Designing a minibinder against a Caulobacter lysine acyltransferase

The target is an RTX toxin-activating lysine-acyltransferase from an unclassified Caulobacter, possibly just one domain of it: MSDSAELAVARVDVQLGAIVKVLLATPRKAFRIGALEPQVLPALNVDQAVVLRDQRGAVQGYALWAFVTDTVLHELLTDPMRLLHRSEWNEGLNLVIMDFVALPGATRALARRLRTRELRGFEKACGIRRTEQEAARLMTFMRRRGEILDPPDMSMRRA

The starting design is a minibinder of 92 residues: GVSVTIEEELDDGRLDARVRIYDEEDGDPYIIEAPTPLERVGDNTYHARVPFAFSDSGIYYDVSVTLDGDSLSVSAEENLADDAASSIFSAS

The site combines a strand, an arginine-rich helix and a hydrophobic patch. The binder's third strand pairs with the target's backbone at T140, M142 and R144. Binder carboxylates meet R108, R112 and R115 on the target helix, while the binder loop carrying F52 and F54 lies against target residues including A111, F100 and F141.

Every structure and binding outcome here comes from computation, not experiment. Each trial makes replacements in the parent, the best design so far, and is compared with it.

Trial 1. What do V74->T in the binder's sixth strand and S86->Y in its tail do?

Result: The variant heavily underperforms in silico and is dropped. V74 only grazes target M154 and S155, and S86 has no stable partner. The variant cannot be placed reliably, so contacts offer no explanation. A polar threonine may unsettle the strand, or tyrosine may be too bulky.

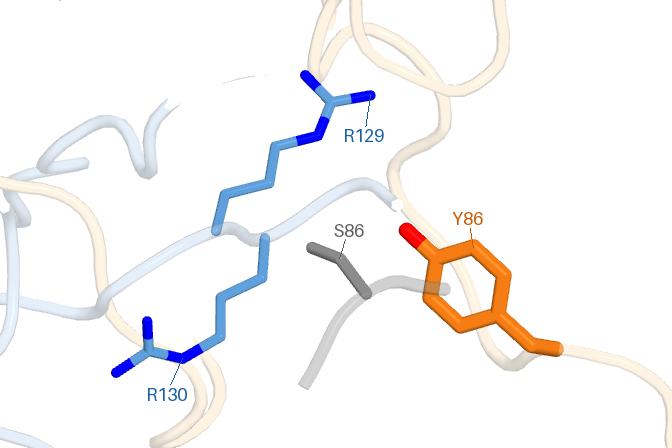
S86->Y laid onto the parent's pose near target R129 and R130, with the old side chain gray, the new one orange and target residues blue. Dashes in these pictures mark polar contacts in a single prediction; the text counts only contacts that most of the models share.

Trial 2. How do the tail replacements S90->F and S92->N fare?

Result: The modelled interface improves, and both carry forward. S90 only brushes target F31 and Q39, whereas F90 rests on target M98, and binder F89 gains contact with target I128. N92 gives up the serine's hydrogen bond to target Q39. Extra hydrophobic packing plausibly outweighs that loss.

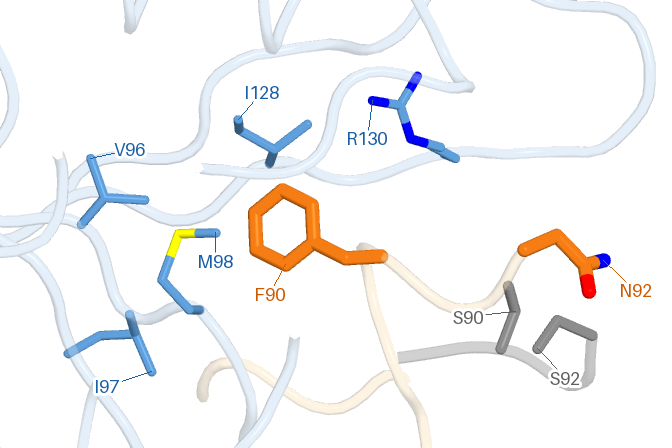
S90->F and S92->N near target M98, I128 and R130, with the old binder laid onto the new pose.

Trial 3. What follows from P35->D in the pairing strand and F52->Y in the loop facing the helix?

Result: This design is predicted to bind more tightly and becomes the parent. D35 forms a backbone hydrogen bond with target L138, extending the pairing; unlike proline, it has an amide hydrogen to offer. Y52 touches target A111 as well as R108, and binder E25 and D26 gain salt bridges to the helix. Either replacement could be responsible.

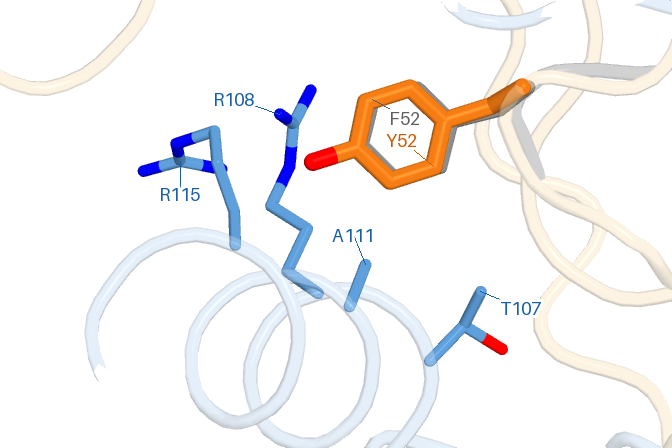
F52->Y beside target T107, R108, A111 and R115.

Trial 4. What about Y30->F and P37->A, both in the pairing strand?

Result: The prediction is essentially unchanged, so the parent stays. F30 lies against target F141 just as tyrosine does, suggesting that the hydroxyl is dispensable. The smaller A37 keeps little of proline's contact with target R137, at no evident net cost.

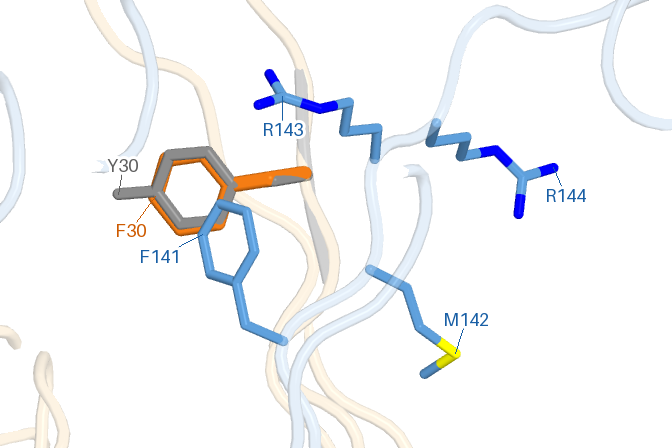
Y30->F beside target F141 through R144.

Trial 5. How does the binder respond to E25->D in the second strand and D35->I?

Result: It is a poorer predicted binder and is set aside. E25 forms salt bridges with target R108, R112 and R115; the shorter aspartate loses R108, and neighboring D26 loses R115. I35 preserves the backbone bond to target L138. Reduced reach at position 25 is a reasonable explanation, though isoleucine may contribute.

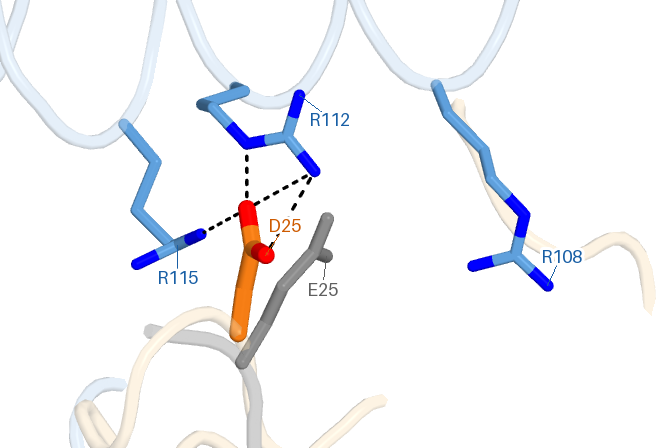
E25->D facing target R108, R112 and R115.

Trial 6. What happens when D35->P and N92->S restore two starting residues?

Result: The modelled interface holds level, and the parent is retained. P35 loses the backbone bond to target L138, and S92 loses the contact that N92 makes with target F31 in this parent. That hints that F90 and Y52 matter more to the earlier gains than the replacements that accompanied them.

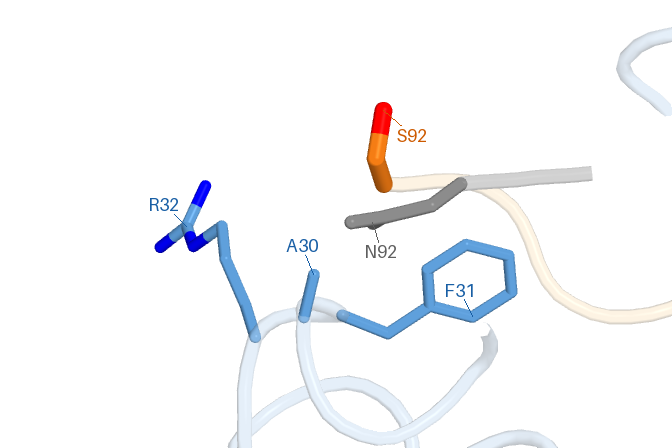
N92->S near target A30, F31 and R32.

Trial 7. Where do Y30->G and P37->N take the pairing strand?

Result: The pair is computed to be unfavorable and is discarded. Glycine has no ring to lay against target F141, and N37 only skims target E134 and R137. Binder E25 and D26 also lose their salt bridges to target R115. Since alanine at 37 is tolerated alongside F30, the missing ring is the likelier cause, and glycine may also loosen the strand.

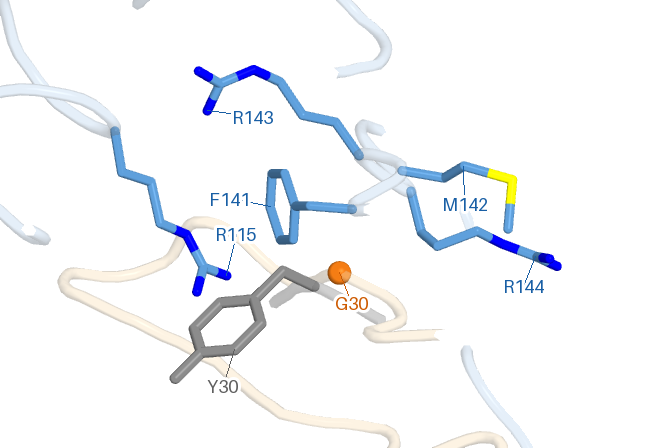
Y30->G near target R115 and F141 through R144.

Trial 8. What comes of A34->I in the pairing strand and E78->R in the sixth?

Result: Predicted binding is about the same, and neither is kept. I34 reaches target R129 and M139, where alanine makes little contact. R78 turns a salt bridge with target R108 into a meeting of like charges. Added packing may offset the repulsion, or both effects may be small.

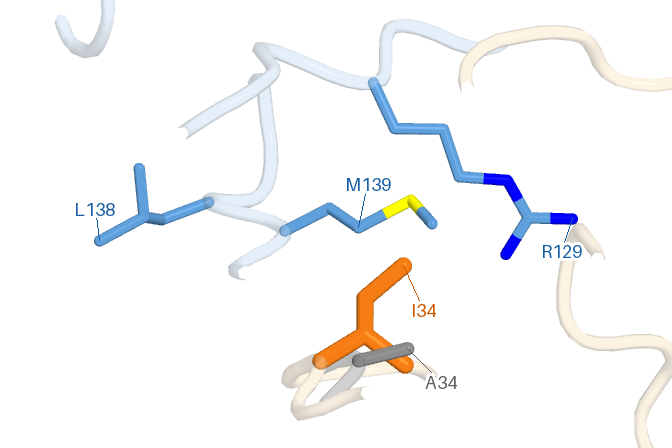
A34->I beside target R129, L138 and M139.

Trial 9. How do S73->E in the sixth strand and F89->A in the tail compare with the parent?

Result: They tie with it in silico, and it stays. Position 73 only grazes target M154 either way. A89 gives up phenylalanine's packing on target M98 and I128 and its backbone bond to R130. Those contacts appear expendable, although a new salt bridge from binder D28 to target R143 may compensate.

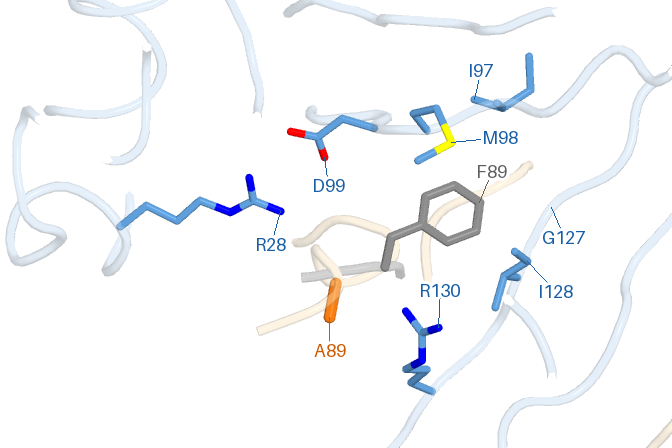
F89->A near target M98, I128 and R130.

Trial 10. What is the effect of L72->F and E78->Q, both in the sixth strand?

Result: The prediction hardly moves, and the parent is unchanged. Position 72 trades target M156 for M154, one hydrophobic partner for another. Q78 replaces the salt bridge to target R108 with a hydrogen bond. Together with trial 8, this suggests that the negative charge at 78 is optional.

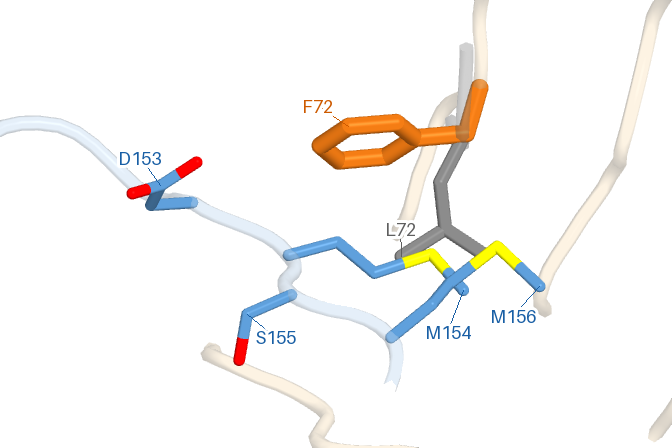
L72->F along target D153 through M156.

Trial 11. What does D23->L in the second strand do together with Y30->F?

Result: The variant outperforms the parent in silico and takes its place. D23 only brushes target L149, and L23 has no stable target contact. The pose shifts, with F30 touching target R115 as well as F141, binder F54 reaching target M139, and binder D28 pairing with target R143. Y30->F brought no gain in trial 4, so leucine may help indirectly, perhaps by favoring the strand, but neither replacement is tested alone.

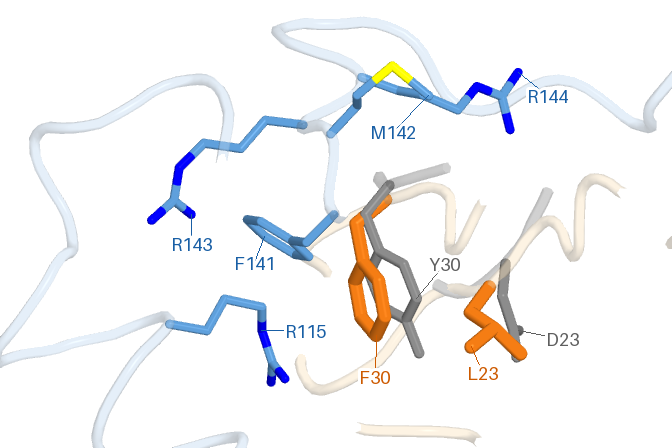
Y30->F and D23->L, with target R115 and F141 through R144.

Trial 12. How do E8->M in the first strand and R49->E in the fourth perform?

Result: The design is predicted to bind more weakly and is dropped. Position 8 loses a glancing contact with target A159, while E49 keeps arginine's backbone bond to target R129. The pose shifts and binder F54 leaves target M139, but the replaced residues' own contacts do not explain the decline.

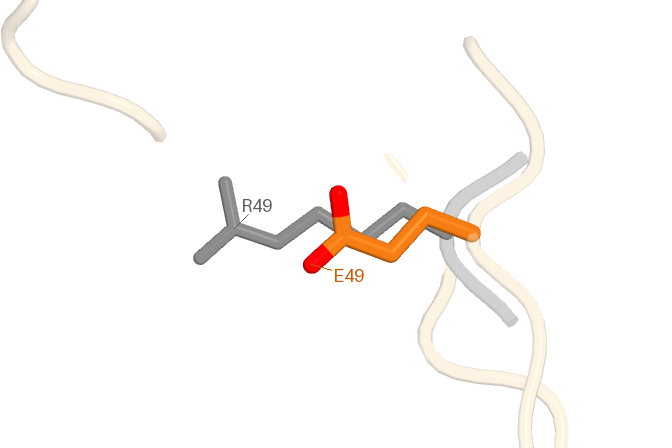
R49->E, with no target residue close enough to be drawn.

Trial 13. What about P29->I at the start of the pairing strand and F89->M?

Result: The modelled interface deteriorates, so the parent remains. I29 keeps the backbone bond and packing with target R144 and adds I148. M89 touches target M98, whereas F89 has no stable partner in this parent. However, the pose shifts, breaking binder D28's salt bridge to target R143 and F54's contact with target M139. Proline's rigidity may help position the strand.

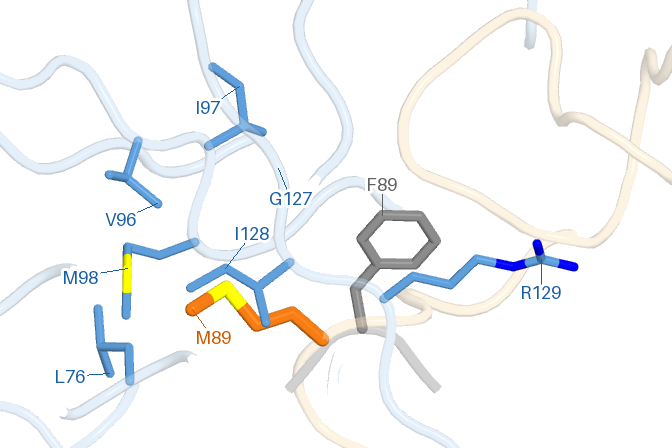
F89->M near target I97, M98 and I128.

Trial 14. What follows from E24->I in the second strand and Y52->H?

Result: These replacements underperform in silico and are not kept. Position 24 has no lasting target contact in either form. Y52 covers target T107, R108 and A111, but H52 only skims R108 and F141. The smaller, more polar ring probably fits the helix surface less well.

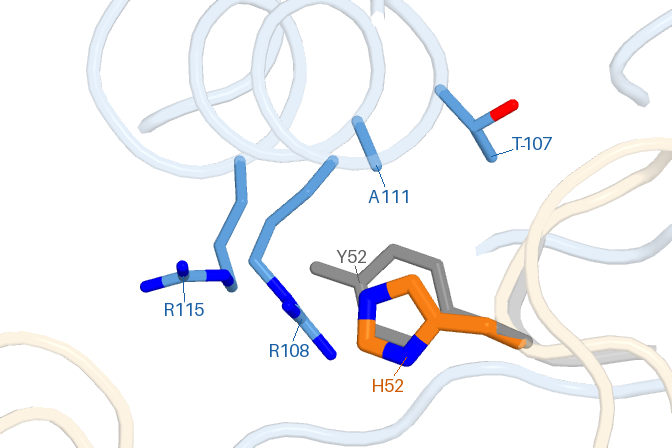
Y52->H beside target T107, R108, A111 and R115.

Trial 15. How do A34->L and the loop replacement G58->S fare?

Result: Weaker binding is predicted, and the parent stands. L34 gains contact with target M139, and position 58 still only grazes target T107. The pose shifts, separating binder I32 from target F141 and breaking binder R49's backbone bond to target R129. Isoleucine at 34 was tolerated in trial 8, so bulk alone is an unlikely cause; leucine's shape or the loss of a flexible glycine may matter.

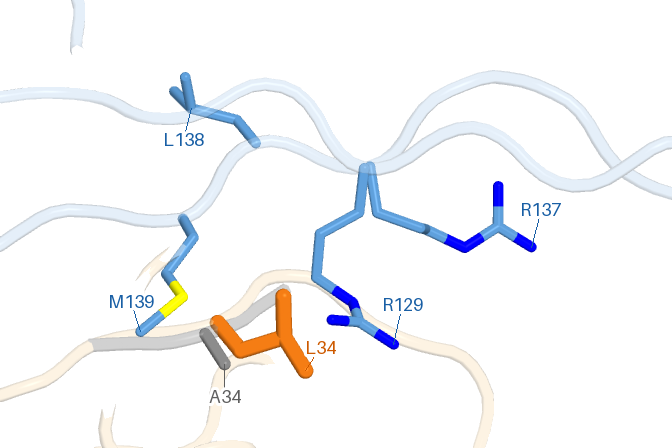
A34->L near target R129 and R137 through M139.

Trial 16. What do F30->W and Y52->T do at two aromatic positions?

Result: The variant is a much poorer predicted binder and is discarded. W30 adds contacts with target L119, M142 and R143 and a hydrogen bond to the backbone of R115. T52, however, loses the packing on target T107, R108 and A111. The pose shifts, and binder E25 and D26 lose salt bridges to the helix. Removing the ring at 52 is a likely cause, though tryptophan may also displace the binder.

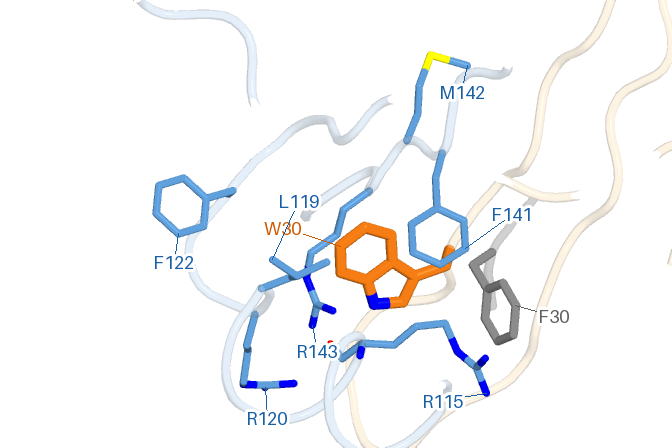
F30->W among target R115, L119, F141 and R143.

Trial 17. What happens with E7->M in the first strand and Y52->F?

Result: The combination is computed to be unfavorable, leaving the parent in place. M7 loses a faint contact with target A159. F52 keeps target R108 and A111 but loses T107, and binder D26 and D28 lose salt bridges to target R115 and R143, respectively. This agrees with trial 3 in suggesting a preference for tyrosine, although M7 could share the blame.

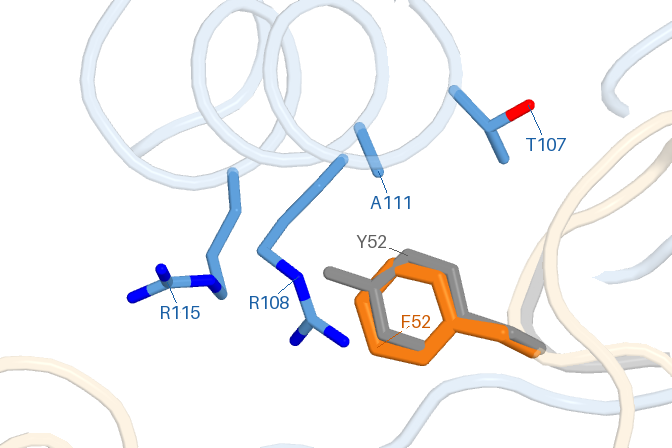
Y52->F beside target T107, R108, A111 and R115.

Trial 18. How does the binder take E8->K and R49->T?

Result: Predicted binding stays level, and the parent is kept. K8 has no stable target contact. T49 preserves the backbone bond to target R129 and adds another hydrogen bond to it, while binder D28 loses target R143. Arginine, glutamate and threonine at 49 all make the backbone bond, as expected for a main-chain interaction.

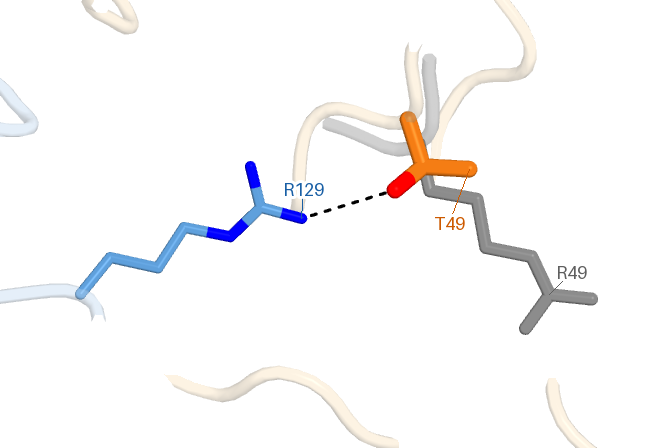
R49->T beside target R129.

The best design comes from trial 11 and carries D23->L, Y30->F, P35->D, F52->Y, S90->F and S92->N. It has a confidently modelled interface and is predicted to bind far more tightly than the start. Its sequence is: GVSVTIEEELDDGRLDARVRIYLEEDGDPFIIEADTPLERVGDNTYHARVPYAFSDSGIYYDVSVTLDGDSLSVSAEENLADDAASSIFFAN

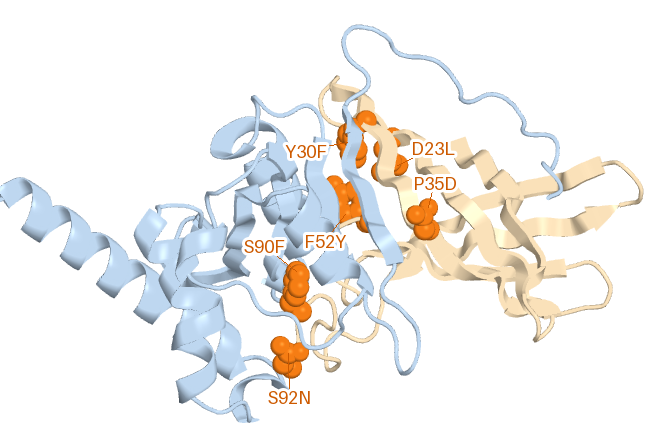
The final complex, with the target pale blue, the binder pale orange and side chains that differ from the start as orange spheres.

For this target, the predictions favor a binder strand that pairs through positions 29, 31 and 33 with target R144, M142 and T140, with hydrophobic side chains alongside. Binder position 30 suits phenylalanine or tyrosine against target F141, and position 52 appears best as tyrosine against target T107, R108 and A111. Binder F54, never varied, occupies the patch around target I97, F100 and F141. Carboxylates at binder 25, 26 and 28 meet target R108, R115 and R143, with glutamate's reach apparently useful at 25. In the tail, phenylalanine at 90 accompanies a predicted gain, though its partner varies between models.

The predictions leave more freedom at binder 35, 37, 78, 89 and 92. They argue against removing the rings at 30 and 52, shortening E25, or combining T74 with Y86. Because replacements come in pairs, these preferences remain inferences. Added bulk at 29, 30 or 34 also calls for caution, since new local contacts often come with losses elsewhere in the modelled interface.